Designing an antibody Fv against a VOC family protein

This site on a VOC family protein poses a mixed chemical problem: a binder must cover aromatic and aliphatic side chains on beta strands while accommodating the polar and charged groups among and around them.

Target: MNLGAFCLSLAVKDIAASRAFYEKLGFEVTGGNQDHNWLVLRNGGHTIGLFQGMFERNMLTFNPGWNQQAEEVNPFTDVREIQRELKASGVELTKEADPATTGPEHITLVDPDGNPVLIDQHR

Starting Fv: VH: QVQLQQWGAGLLKPSETLSLTCAVYGGSFLLLTWSWIRQPPGKGLEWIGEIFNAENTDYNPSLKSRVTMSVDTSKNQFSLKVSSVTAADTAVYFCARTYVFMPGSLVWGKGTTVTVSS VL: QSVLTQPPSASGTPGQRVSISCSGSSSNIGIYAVWWYQQLPGTAPKLLIFDTNQRPSGVPDRFSGSKSGTSASLAISGLRSEDEADYYCAAFDESLSRHVFGTGTKVTVL

A model of the two together, with the target as the first chain:
Amino acid sequence: MNLGAFCLSLAVKDIAASRAFYEKLGFEVTGGNQDHNWLVLRNGGHTIGLFQGMFERNMLTFNPGWNQQAEEVNPFTDVREIQRELKASGVELTKEADPATTGPEHITLVDPDGNPVLIDQHR
Amino acid sequence: QVQLQQWGAGLLKPSETLSLTCAVYGGSFLLLTWSWIRQPPGKGLEWIGEIFNAENTDYNPSLKSRVTMSVDTSKNQFSLKVSSVTAADTAVYFCARTYVFMPGSLVWGKGTTVTVSS
Amino acid sequence: QSVLTQPPSASGTPGQRVSISCSGSSSNIGIYAVWWYQQLPGTAPKLLIFDTNQRPSGVPDRFSGSKSGTSASLAISGLRSEDEADYYCAAFDESLSRHVFGTGTKVTVL
């Protein structure tokens, strides 16, 4: 099972303050719209999203078909195969993909502590 | 491969409302930016607006009073309306889509030619 | 006035190197990454370069991007007749709080 690139989605209360903090850690803004409460920041292969008022909790985000350098990877593990393996291991999903489909799709689950996990395929 | 399909009325009279739709086969609107961009004949690209995560809209200030964008997540559709059109709204209209964590994921639709007659 | 300024045209013969400049400011290129689009006649724009110097899958390595200060550059090495197109830079602008496009450069292959 290969989950692809890891990105951390942060639910923030004050996006300007959070941006200033992560810039001190050497992150740089690479996209987003701060006036509309979302930013994407990178430091090397580390990607974080800052989202104000959009998500209730921080979210672990995995991106099948991409590597940490934001490059496409071929071949990659389809999210529907990831789903099948997780279900076979006894993991309960909060959102499932239709196994009869192909292409972009996502699944969601929570870890034992309730931390949200998103596996988000866009290829 | 992600592909965008576009449709809508291509010939309008002044004062009518332009209505265009863009759809993607499969996927979701989560963490996507959807944009409308237009190109008048022989001119450069003009950003009309975008919607992030199917909820946060941002419009070009020069068009804001006449433009509405909407999303139908059940149909995977992204729509543009431009009210009170004039000849200045004659252009090719493109939709575009980006996954915000992966900028190389950007895809453009093929465009819809819109002509506003006199 | 346009926020990102490009020369209106550039030309070269097959095999030559052509460079296209994109002049911005501290509110855009000076802070944010630069994107480049290729628009062949009668077609939609296509992403050519993202994150200033990254190529999407399928874009030949003879296309390269860079930036210095508030200016960016797209270089086309080994120029081919199929490279005859309009080229646009783009970047986020902090002052306008949106993505802005450059004025465009028409590349002609002689």

Numbering runs sequentially along each chain, without an antibody scheme. All structures and effects on binding here are computed predictions, not measurements.

Compare heavy-chain R97L+F101Y with the starting design: which is predicted to bind more tightly?

Result: The variant, which becomes the running best. In CDR-H3, Y101 keeps the phenylalanine's contacts with target C7, V40, T47, G49, F51 and T61. It adds hydrogen bonds to target S9 and the G49 backbone and, through its own backbone, to R42. The hydroxyl plausibly satisfies polar groups in a largely nonpolar pocket, although R97L, which removes a glancing contact with target H122, may contribute.

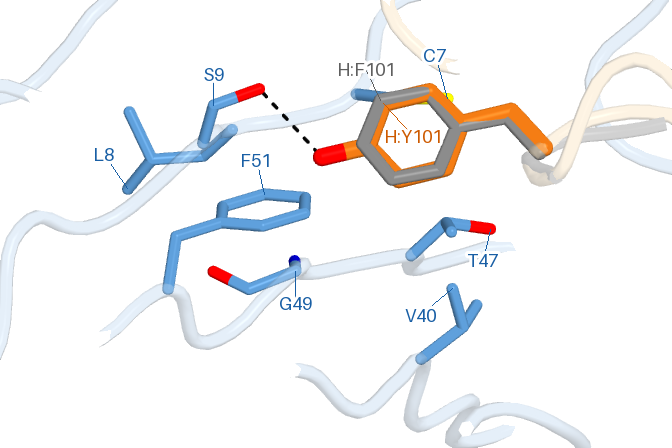
Heavy-chain F101Y near target C7, S9, G49 and F51, with the old side chain gray, the new one orange and target residues blue. These views use one predicted model apiece and draw its polar contacts as dashes; the description keeps to bonds found in a majority of the models.

Does heavy-chain L31I+Y99H make a better or a worse predicted binder?

Result: A far worse one. In the running best, heavy-chain L31 lies against target F51 and F55, while heavy-chain Y99 hydrogen-bonds to target N63 and contacts D120 and H122. The variant cannot be placed reliably, so neither the altered branching nor the smaller ring can be singled out.

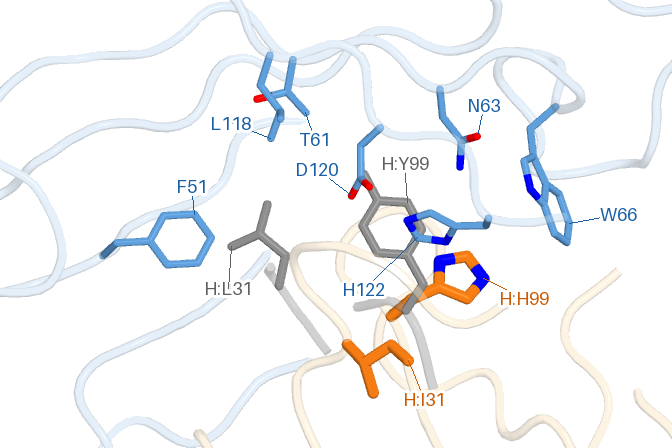
Heavy-chain L31I+Y99H with target F51, N63, D120 and H122.

How does modelled binding shift, if at all, with heavy-chain Y99S+S105M?

Result: Sharply downward, with no dependable binding geometry. Serine removes the CDR-H3 ring beside target N63 and H122, and methionine lengthens a small residue resting on target W66. Lost packing or crowding could be responsible.

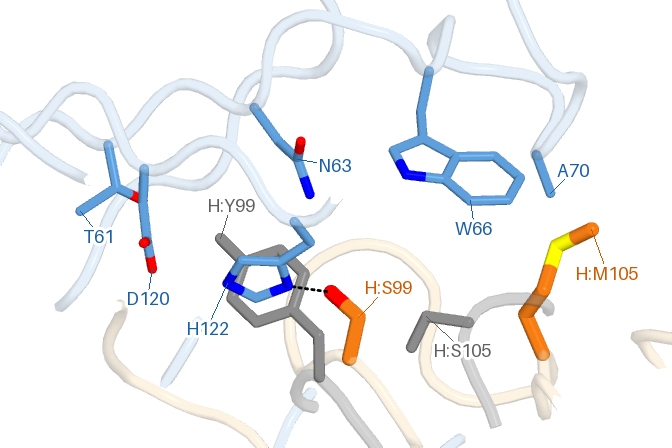
Heavy-chain Y99S+S105M with target N63, W66 and H122.

If we make light-chain I31V+E94D, do we lose predicted affinity?

Result: No, we gain it, and both substitutions carry forward. Light-chain V31 grazes target R19 as well as V29, while the shorter acid at light-chain 94 loses its salt bridge to target R19. Heavy-chain T33 and N56 gain contacts with target W38 and H36, respectively. The local changes do not explain the gain; a resettled interface might.

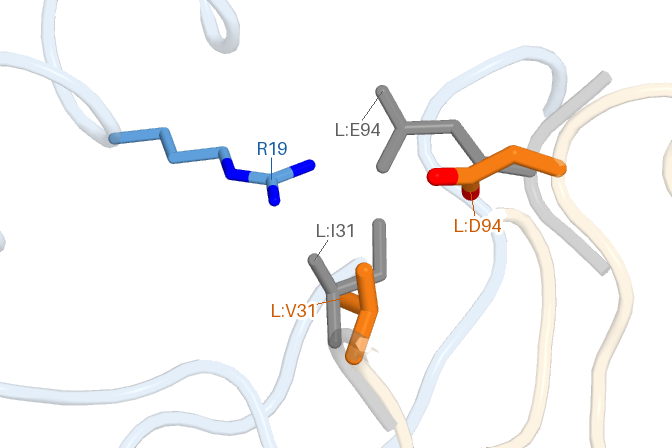
Light-chain I31V+E94D with target R19.

Which is expected to bind more tightly, heavy-chain G27M+L30I+N56T or the running best?

Result: The running best, by a wide margin. In CDR-H1, M27 trades a backbone hydrogen bond with target P104 for packing against P104 and H122, and I30 loses target H106. In CDR-H2, T56 gives up target M54 and a hydrogen bond to the H36 backbone. These losses may outweigh the new contacts.

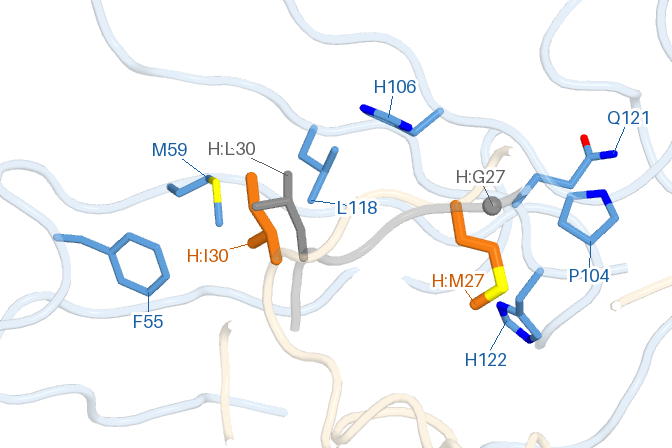
Heavy-chain G27M+L30I with target P104, H106, L118 and H122.

Is the binder predicted to be better or worse with heavy-chain L30I+Y101R?

Result: Much worse, and no trustworthy complex emerges. Arginine probably suits the tyrosine's pocket poorly, since burying a charge is costly. However, L30I also reshapes a residue that rests against target H106 and L118.

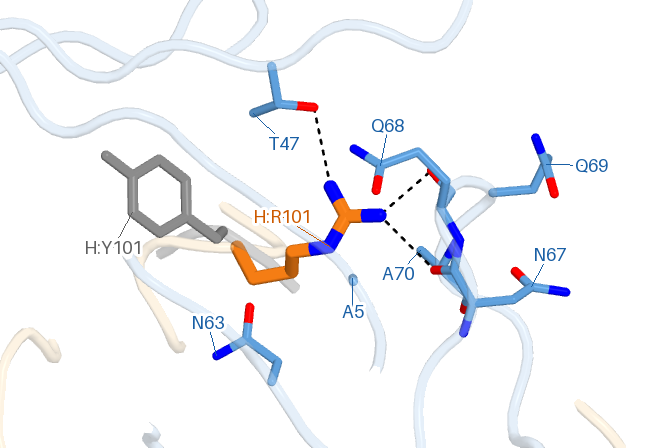
Heavy-chain Y101R with target A5, T47, N63 and A70.

Which way, if any, does computed binding move with heavy-chain G27V+D58H and light-chain F92H?

Result: Downward. Heavy-chain V27 meets target H122 but loses the backbone hydrogen bond to P104, as methionine did, suggesting that glycine suits this loop. Heavy-chain H58 drops a hydrogen bond to target N33 while light-chain H92 gains one. Heavy-chain N56 and T57 also lose interactions with target H36.

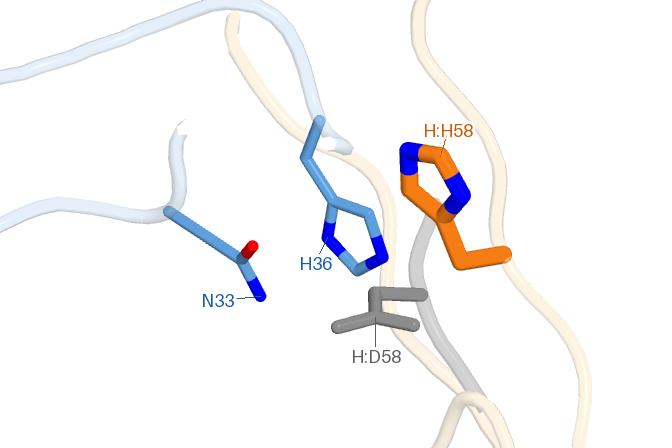
Heavy-chain D58H with target N33 and H36.

Does heavy-chain S28R+V100M cost us predicted affinity?

Result: Yes, it falls steeply. Heavy-chain R28 replaces serine's hydrogen bonds to target H106 and D120 with a salt bridge to D120. Heavy-chain M100 leaves target W38 for F51, which heavy-chain Y101 no longer contacts. The longer side chain may disturb its neighbour's fit.

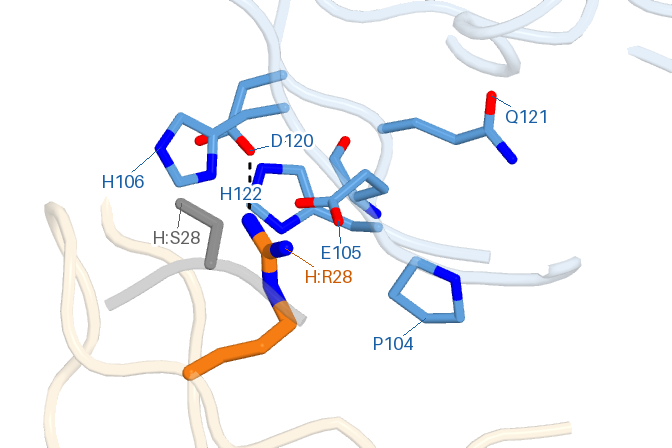
Heavy-chain S28R with target H106 and D120.

Set heavy-chain F52W+G104Y beside the running best: which has the tighter modelled binding?

Result: The running best, by far. Heavy-chain F52 nestles against target W38, F51 and M54, and heavy-chain G104 just reaches target W66. Both substitutions add bulk, so crowding is plausible, but the variant's placement is too uncertain to show it.

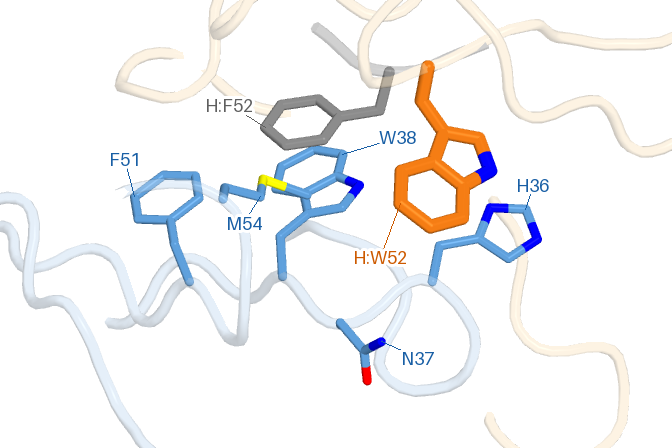
Heavy-chain F52W with target W38, F51 and M54.

Would heavy-chain G26M+F52W be expected to improve or worsen the binder?

Result: Worsen it greatly, again without a reliable complex. Methionine replaces a flexible CDR-H1 glycine that skims target P104. Tryptophan may be too large for heavy-chain position 52, though both variants carrying it also replace a glycine.

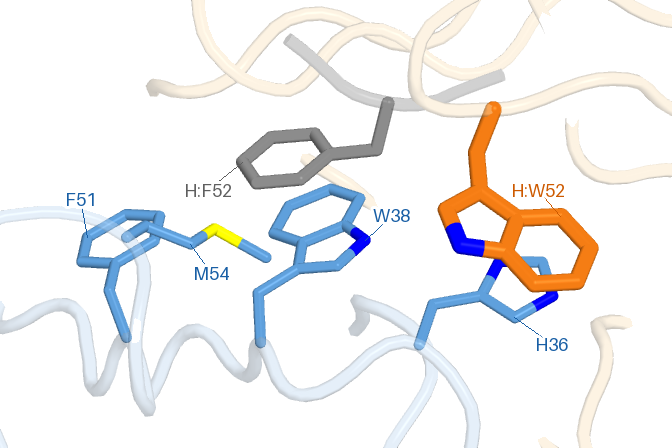
Heavy-chain F52W with target H36, W38, F51 and M54.

What shift, if any, is predicted in binding with heavy-chain S28R+D58N?

Result: A large downward one. Heavy-chain R28 forms a salt bridge with target D120 and hydrogen bonds with H106 and the Q121 backbone. Heavy-chain N58 loses the hydrogen bond to target N33, and heavy-chain N56 stops packing against target H36. This mixed exchange does not readily explain so large a drop.

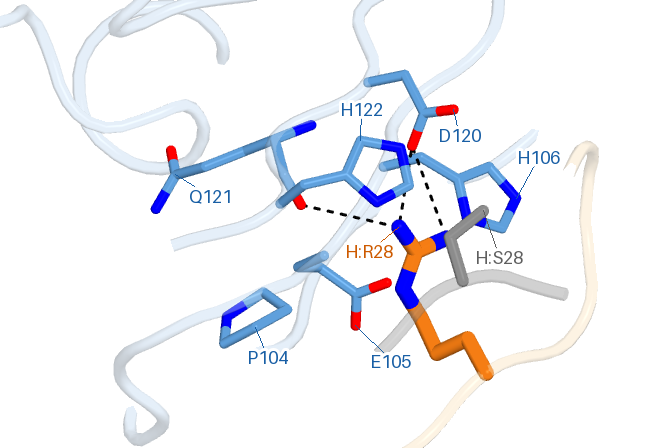
Heavy-chain S28R with target E105, H106, D120 and Q121.

If we combine heavy-chain D58S with light-chain T52N+F92Q, does computed affinity fall?

Result: No, it rises, making this the running best. Heavy-chain S58 still touches target H36 but gives up hydrogen bonds to it and N33, so those bonds appear dispensable. Light-chain Q92 only brushes target G32 and N33. Meanwhile, light-chain N52 gains a hydrogen bond to target E28, where threonine had no stable contact, and light-chain V31 and Y32 gain bonds to target R19. These polar additions may outweigh the losses.

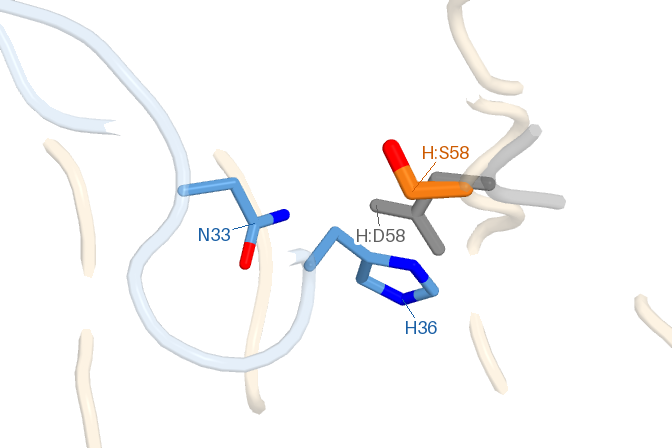
Heavy-chain D58S with target N33 and H36.

Between heavy-chain N53S+Y101F+M102I and the running best, which is the tighter predicted binder?

Result: The running best. Heavy-chain F101 fills the pocket but lacks the hydrogen bonds to target S9, R42 and G49. That seems the likeliest cause, since heavy-chain I102 keeps methionine's partners and N53S removes only a faint contact with target F55.

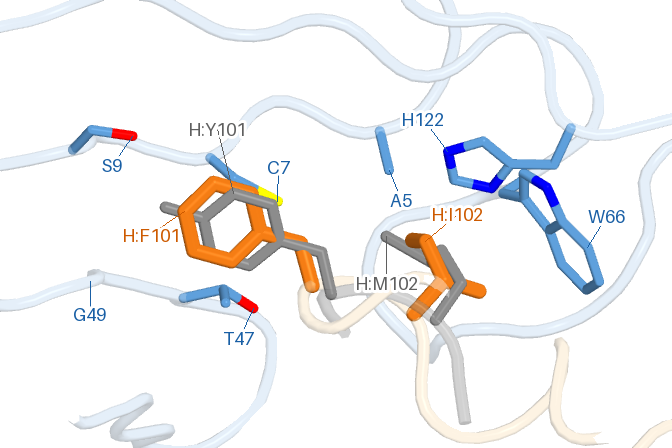
Heavy-chain Y101F+M102I with target S9, G49, W66 and H122.

Do heavy-chain Y101F and light-chain S97Y together give a better or a worse modelled binder?

Result: A far worse one. The pocket's hydrogen bonds disappear again, and light-chain Y97 loses serine's hydrogen bond to target D35. New contacts with target G32 and N33 apparently cannot compensate.

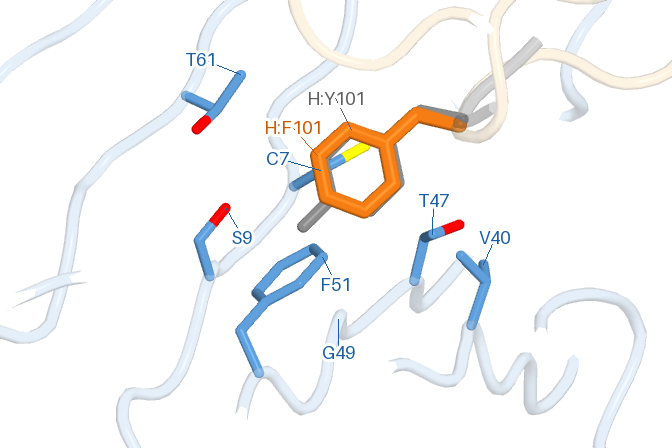
Heavy-chain Y101F with target C7, S9, G49 and F51.

How is binding expected to shift, if at all, with heavy-chain T57S+Y101M?

Result: It shifts downward. Heavy-chain S57 preserves the backbone hydrogen bond to target H36. Heavy-chain M101 retains only target C7, V40 and G49 and makes no hydrogen bonds, suggesting that a flexible nonpolar chain is an incomplete substitute for tyrosine.

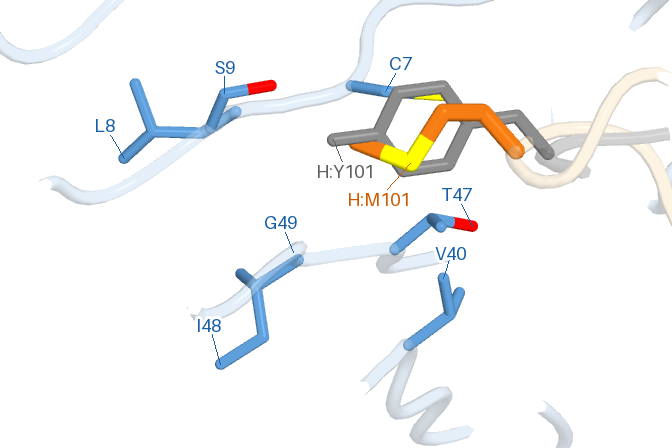
Heavy-chain Y101M with target C7, S9, V40 and G49.

The overall best carries heavy-chain D58S+R97L+F101Y and light-chain I31V+T52N+F92Q+E94D. It is predicted to bind far better than the start, with a confidently modelled interface.

Final Fv: VH: QVQLQQWGAGLLKPSETLSLTCAVYGGSFLLLTWSWIRQPPGKGLEWIGEIFNAENTSYNPSLKSRVTMSVDTSKNQFSLKVSSVTAADTAVYFCALTYVYMPGSLVWGKGTTVTVSS VL: QSVLTQPPSASGTPGQRVSISCSGSSSNIGVYAVWWYQQLPGTAPKLLIFDNNQRPSGVPDRFSGSKSGTSASLAISGLRSEDEADYYCAAQDDSLSRHVFGTGTKVTVL

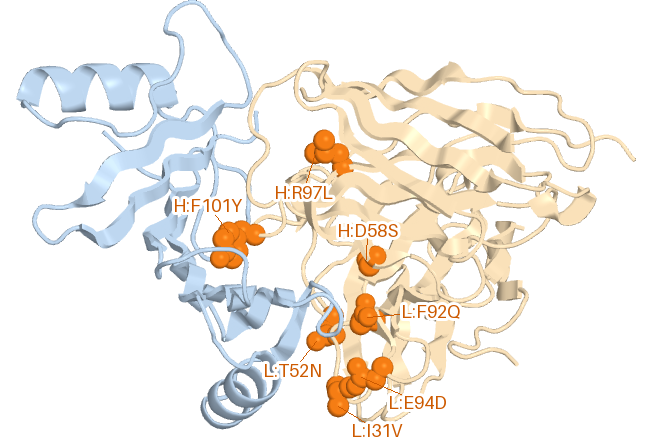
The final complex, with the target pale blue, the binder pale orange and side chains that differ from the start as orange spheres.

The predictions favor tyrosine at heavy-chain 101, combining a pocket-filling ring with hydrogen bonds to target S9, R42 and G49. Around it, they favor nonpolar heavy-chain L30, L31, F52, V100 and M102 over target W38, F51, W66 and L118, and aromatic heavy-chain Y99 against target H122. At the edges, they favor compact polar residues: heavy-chain S28 for target H106 and D120, heavy-chain N56 for target H36, light-chain N52 for target E28 and light-chain S97 for target D35.

Because every variant combines substitutions, each preference is an inference. With that caution, the predictions argue against arginine at heavy-chain 28, replacing heavy-chain Y99 or Y101, and adding bulk at heavy-chain G27 or F52.